User: A proline in a loop of the target, a quorum-sensing-regulated virulence factor from Pseudomonas, lies against the CDRs of this nanobody.
The target sequence is: MLRLTVPSIALLLALPFSVQAASLKDFELNKMLKDVAQKSNETLPREINEHILEVAYTVEDNQLIDHLSVQSDYAQSMRDNPKVVYLQMGASVCRNVNYRKLMAQGAIMRYEFTENKSNRPVASVRFVESDCPKEPPAKKK
The starting nanobody is: QVQLVESGGGLVQAGGSLRLSCAASGSIKNTDRMGWYRQAPGKQRELVAAIFYNDLLVYADSVKGRFTLSRDNAKNTVYLQMNSLKPEDTAVYYCNVKKGENYWGQGTQVTVSS

Predicted complex (target, then binder):
């Protein structure tokens, strides 16, 4: 059974920066994301749970890319259930205040899951602000 | 404490290649992370390439396909083969080992001229 949650970037915390527009210019956003990645990488790698190790952040344009390593026995469950991976990761991303702030500025949250030892891909998902509901979905009314 | 000695930096023309080496004082087995960061003047230090204890490899997208990280556990050494170098690769390259604590080399200058 898959239970996926996004790693917290709360270690980045609400950095005091001026939010002067709904979106930063691509260059300024890229620079901010590189700072986030640098700071996050200082404390990585870390275990997210017994199946998943968060290993590194990188940046490509306005994508903040979280690289995650998955134990081999869990990787097959993720490969077999790509829609569950997308939905669970999306729900977790959309509930995270810091990720929502970044996406509101134009960032793309990208998650790359790779099988440990083999380096074989397992899953790749990405999210932008428009993928999230305006309120956390508990249920449809 | 782990001591790290980098070598292989220098001046190279765009399109050229360099191979960086980082020799560690002691075993690099059971390290959390081992790899290379770089810092250009006035910019933040950024991850270039790293290998993790579970043999996972991560590359910055800007170097993927051009740079190759490898290691030789018997020699306690990690290597960065840098091909198709660009002026944007100009930076001081630092070897990094995380074994509980982070350890850094003093850095080696790579300069890519156009």
């Amino acid at each position: 059974m898959l239970r996926l949650t996004v790693p917290s970037i709360a270690l980045l915390l609400a950095l005091p920066f001026s939010v002067q527009a709904a979106s930063l210019k691509d260059f300024e956003l890229n620079k901010m994301l590189k700072d986030v990645a640098q700071k996050s990488n200082e404390t990585l790698p870390r275990e997210i749970n017994e199946h998943i190790l968060e290993v590194a952040y990188t940046v490509e344009d306005n994508q903040l890319i979280d690289h995650l390593s998955v134990q081999s026995d869990y990787a097959q469950s993720m490969r077999d259930n790509p829609k569950v991976v997308y939905l669970q990761m999306g729900a977790s991303v959309c509930r995270n205040v810091n990720y929502r702030k970044l996406m509101a500025q134009g960032a793309i949250m990208r998650y790359e899951f790779t099988e440990n030892k083999s380096n074989r891909p397992v899953a790749s998902v990405r999210f932008v602000e428009s993928d999230c509901p305006k309120e956390p979905p508990a249920k449809k009314k | 404490q782990v001591q790290l000695v980098e070598s292989g930096g220098g001046l190279v023309q765009a399109g050229g290649s360099l191979r960086l080496s980082c020799a560690a004082s002691g075993s690099i087995k059971n390290t959390d992370r081992m790899g290379w960061y770089r810092q250009a003047p006035g910019k933040q230090r950024e991850l270039v390439a790293a290998i993790f204890y579970n043999d996972l490899l991560v590359y910055a997208d800007s170097v993927k396909g051009r740079f190759t990280l490898s290691r030789d556990n018997a020699k306690n050494t990690v290597y960065l083969q840098m091909n198709s170098l660009k002026p944007e690769d100009t930076a001081v390259y630092y070897c990094n080992v995380k074994k509980g604590e982070n350890y850094w080399g003093q850095g080696t200058q790579v300069t890519v001229s156009s």
What does the site look like?

Reply: That proline, Pro45, adjoins a helix and a sheet bearing Leu53, Val55 and Ser69, with a loop from Asn116 to Asn119 beyond. Numbering is sequential along each chain, not an antibody scheme. All structures and binding effects here are computed predictions, not measurements. Each mutant is compared with the parent, the best design so far.

User: What does R33N do in CDR1?

Reply: It is strongly disfavored by the calculation. The binder's Arg33 hydrogen-bonds to the backbone of target Asn41 and Leu44, which asparagine is probably too short to reach. The mutant cannot be placed reliably on the target.

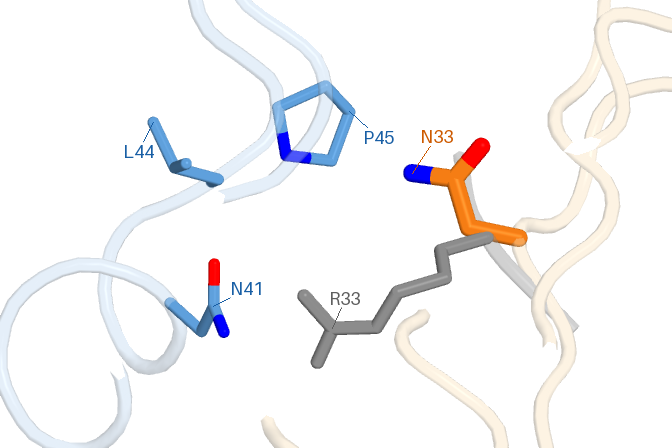
R33N near target Asn41, Leu44 and Pro45, with the old side chain gray, the new one orange and target residues blue. The close-ups each come from a single predicted structure, whose polar contacts are dashed; only those that persist from model to model count as bonds in the text.

User: And D32E, next door?

Reply: This mutant is predicted to bind much more tightly and becomes the parent. Both acids rest against target Pro45, and binder Leu57 gains contact with target Asn119. The longer glutamate may fit better, but the contacts hardly explain so large a gain.

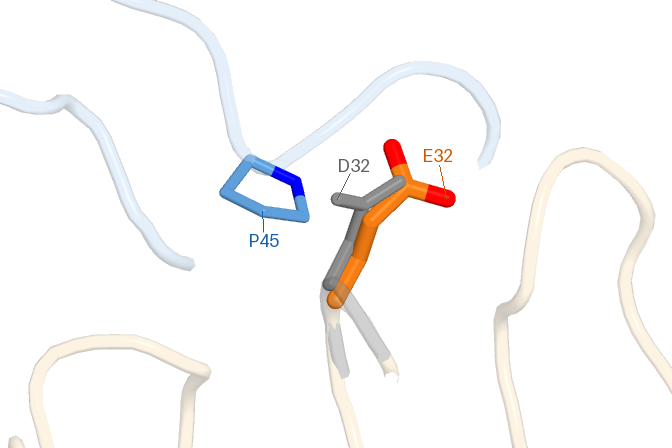
D32E beside target Pro45.

User: What about L56N in CDR2?

Reply: It comes out ahead in the prediction and is carried forward. Leucine lies against target Val55, Ser69 and Thr114. Asparagine gives up Val55, stays against Ser69 and hydrogen-bonds to Thr114 and Asn119, suggesting that this hydroxyl-rich patch suits a small polar group.

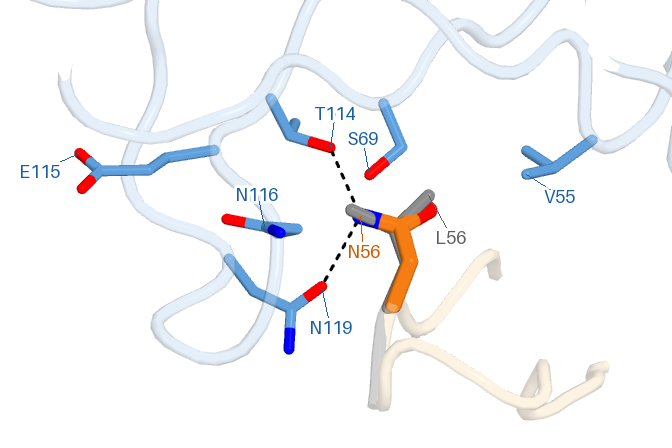
L56N among target Val55, Ser69, Thr114 and Asn119.

User: How does N54H fare?

Reply: It is a poorer predicted binder. Histidine keeps the contact with target Asn116 and the backbone pairing with Lys117, but loses the hydrogen bond to Ser69. Binder Asn56 switches to Ser69 and releases Thr114 and Asn119, so the ring seems to unsettle the polar network.

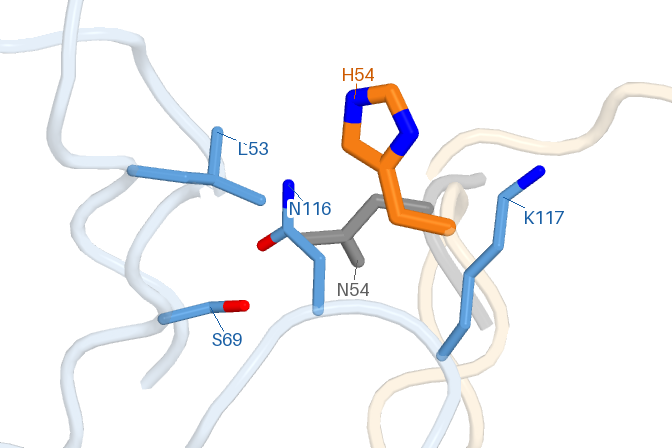
N54H near target Ser69, Asn116 and Lys117.

User: And adding a hydroxyl with F52Y?

Reply: The mutant falls far behind in the prediction. Tyrosine keeps phenylalanine's contacts with target Pro45 and Val55 and adds a hydrogen bond to the Val55 backbone. Burying the hydroxyl may cost more than that bond returns, though the contacts show no clear cause.

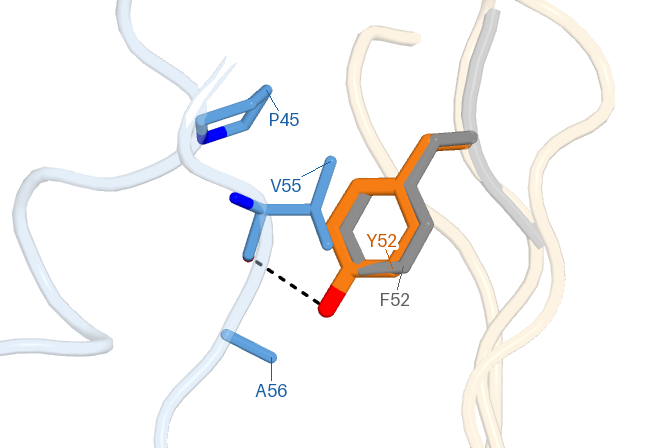
F52Y against target Pro45 and Val55.

User: What happens with Y53L?

Reply: It is predicted to bind more weakly. The binder's Tyr53 touches target Pro45 and Leu53, whereas leucine makes no lasting contact, and binder Asn102 loses its hydrogen bond to the target's Glu42 backbone. Hydrophobicity apparently cannot replace the ring's reach.

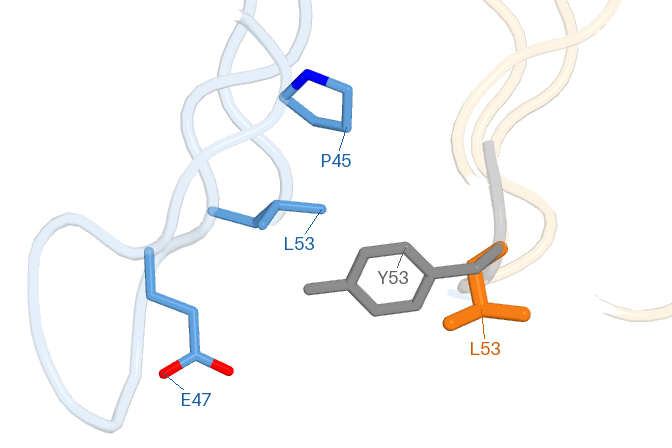
Y53L near target Pro45, Glu47 and Leu53.

User: What about N54K?

Reply: The calculation heavily disfavors it and finds no dependable binding arrangement. Asparagine's hydrogen bond to target Ser69 plausibly needs a short side chain, and lysine would also bring positive charge near target Lys117.

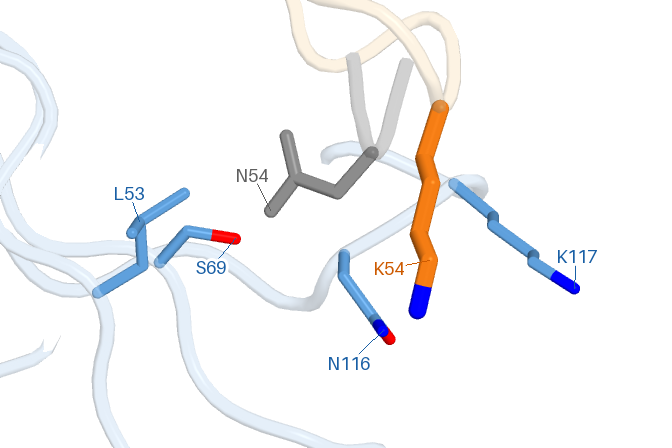
N54K laid onto the parent's pose, near target Ser69, Asn116 and Lys117.

User: And V58I?

Reply: It is a far poorer predicted binder. Valine sits against target Ala56 and His67, and isoleucine keeps these while also reaching Val55. The added contact may reflect crowding, with little room on the sheet for another carbon.

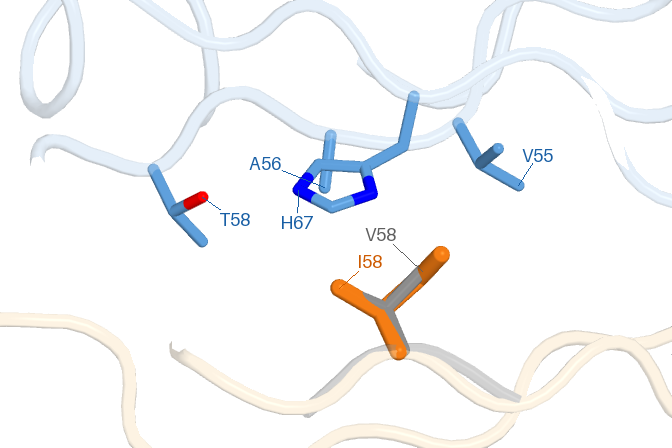
V58I against target Val55, Ala56 and His67.

User: How about N56R?

Reply: This one comes out behind in the prediction. Arginine lies along target Val55, Ser69 and Thr114 and retains the Thr114 hydrogen bond, but loses asparagine's bond to Asn119. A compact amide seems better at bridging the sheet and loop.

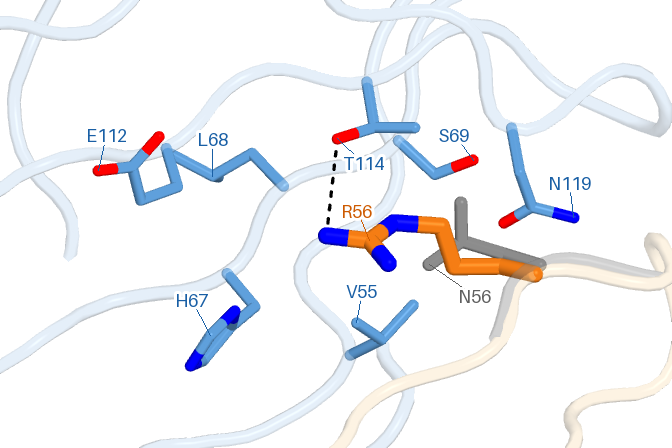
N56R near target Val55, Ser69, Thr114 and Asn119.

User: What does N54D do?

Reply: It is favored by the calculation and becomes the parent. Aspartate preserves asparagine's interactions with target Ser69, Asn116 and Lys117 and adds contact with Leu53, while binder Asn56 gains a hydrogen bond to Ser69. It keeps the short shape, and its charge may suit the neighborhood of Lys117.

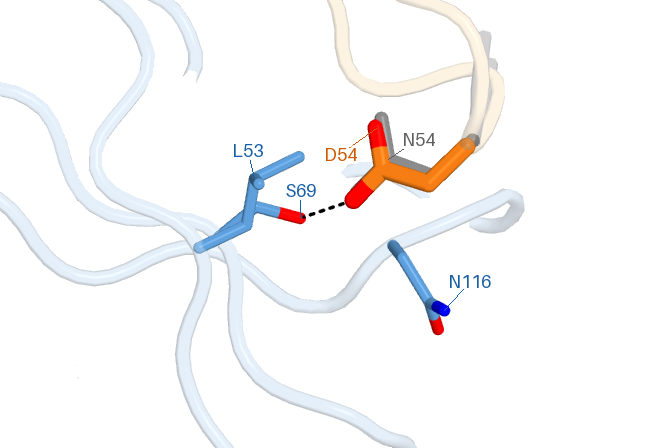
N54D near target Leu53, Ser69 and Asn116.

User: And Y59F?

Reply: Predicted binding is essentially unchanged, so the parent stays. Either ring only grazes target His67, so the hydroxyl appears to contribute little.

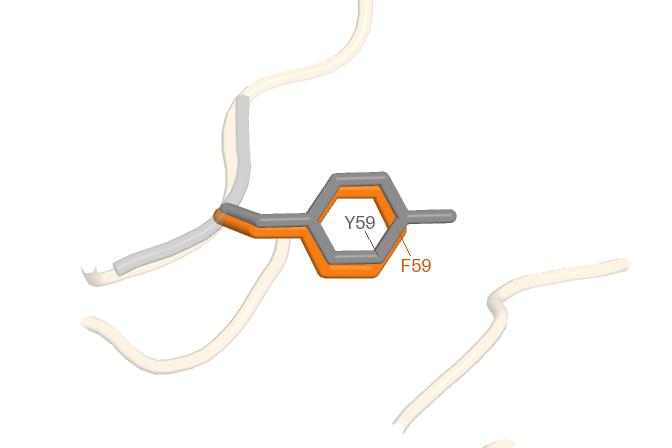
Y59F, with no target residue close enough to be drawn.

User: What about F52L?

Reply: It is predicted to bind much more weakly. Leucine still touches target Pro45 and Val55 and adds Leu53, but its neighbors lose contacts: binder Tyr53 with Pro45, Asp54 with Leu53, and Asp55 with Lys117. The different shape may shift CDR2.

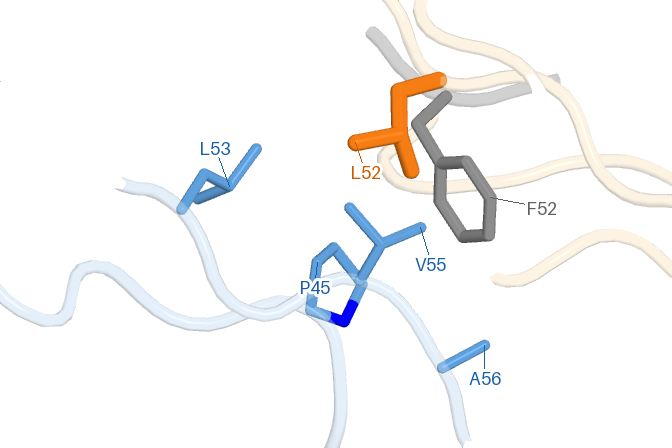
F52L among target Pro45, Leu53 and Val55.

User: How does Y53S compare?

Reply: It lands far behind in the prediction. Serine holds neither of tyrosine's contacts with target Pro45 and Leu53, and binder Asp54 also leaves Leu53. A hydroxyl without the ring presumably leaves this nonpolar surface uncovered.

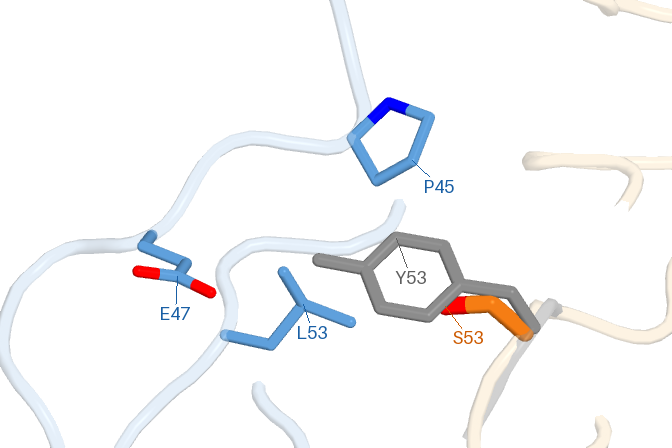
Y53S near target Pro45, Glu47 and Leu53.

User: And R33T?

Reply: The result is a much poorer predicted binder. Threonine merely brushes target Pro45, and the hydrogen bonds to the Asn41 and Leu44 backbone disappear. As with asparagine, a short polar side chain seems unable to replace arginine's long hydrogen-bond donor.

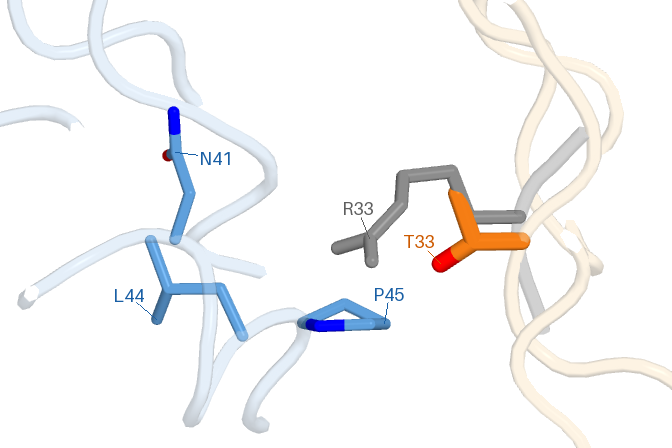
R33T near target Asn41, Leu44 and Pro45.

User: What happens with L57T?

Reply: It comes out level in the prediction and is not kept. Threonine loses leucine's packing against target Asn119 but retains the hydrogen bond from its own backbone, which needs no particular side chain. Nearby, binder Asp55 loses its bond to Asn119 and Asn56 gains one to the target's Glu115 backbone, perhaps an even trade.

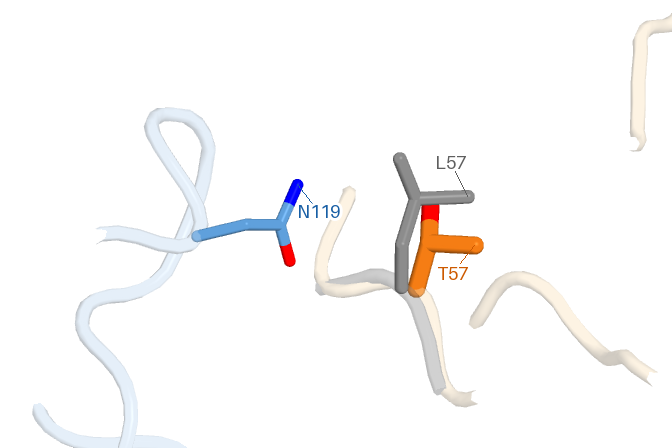
L57T beside target Asn119.

User: What about Y53F?

Reply: The calculation finds little difference, and tyrosine stays. Phenylalanine covers target Pro45 and Leu53 as tyrosine does, although binder Asp54 loses touch with Leu53. Together with the leucine and serine mutants, this points to the ring as the useful part.

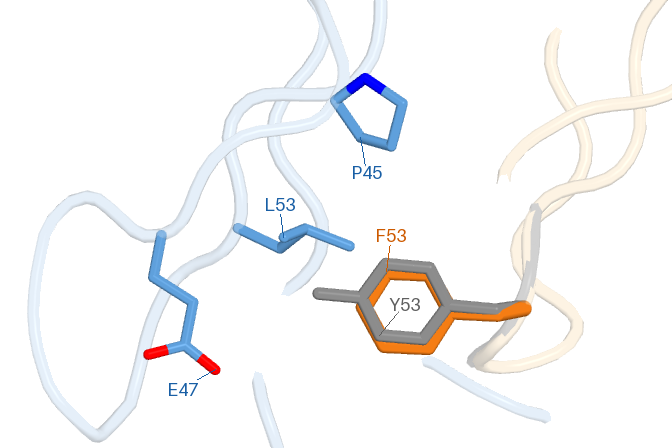
Y53F near target Pro45, Glu47 and Leu53.

User: And F52T?

Reply: Predicted binding is about the same, and the substitution is not adopted. Threonine keeps target Val55 and trades Pro45 for Leu53, while binder Arg33 gains contact with Pro45 and a hydrogen bond to the Val55 backbone. That may compensate for the ring, but F52L shows a similar rearrangement, so the contacts do not fully explain the difference.

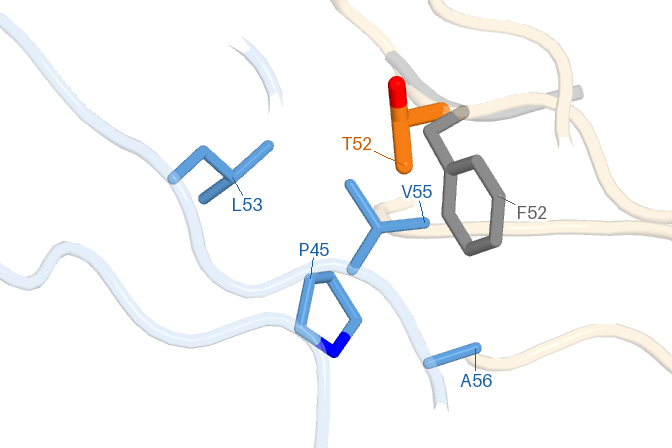
F52T among target Pro45, Leu53 and Val55.

User: Which design is best overall?

Reply: The one carrying D32E, L56N and N54D. It is a far better predicted binder than the start, with a confidently modelled interface.
Its sequence is: QVQLVESGGGLVQAGGSLRLSCAASGSIKNTERMGWYRQAPGKQRELVAAIFYDDNLVYADSVKGRFTLSRDNAKNTVYLQMNSLKPEDTAVYYCNVKKGENYWGQGTQVTVSS

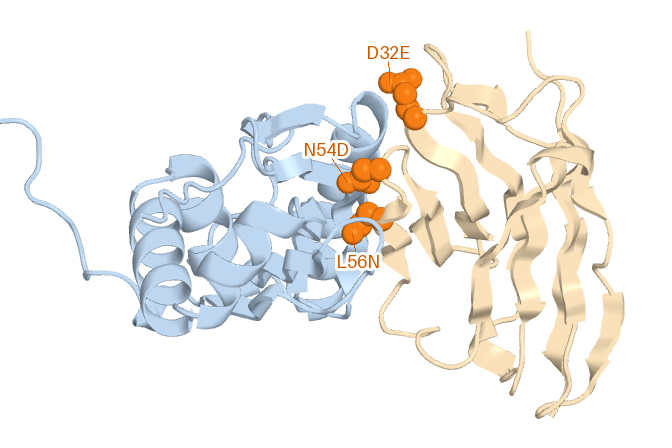
The final complex, with the target pale blue, the binder pale orange and the side chains that differ from the start as orange spheres.

User: So what does this target want from a binder?

Reply: Around target Pro45, the predictions favor glutamate over aspartate at binder position 32, arginine at 33 to reach the Asn41 and Leu44 backbone, and an aromatic ring at 53 spanning Pro45 and Leu53. Position 52 is selective in a less obvious way: phenylalanine and threonine serve about equally, while tyrosine and leucine are strongly disfavored.

Around target Ser69, Thr114 and the Asn116 to Asn119 loop, they favor compact polar side chains, with aspartate at binder position 54 and asparagine at 56. Valine suits 58, against target Ala56 and His67, while 57 and 59 tolerate the substitutions tried.

The calculations argue against shortening Arg33, removing the ring at 53, putting bulky or basic residues at 54 or 56, and enlarging Val58, even where the new side chain touches more of the target.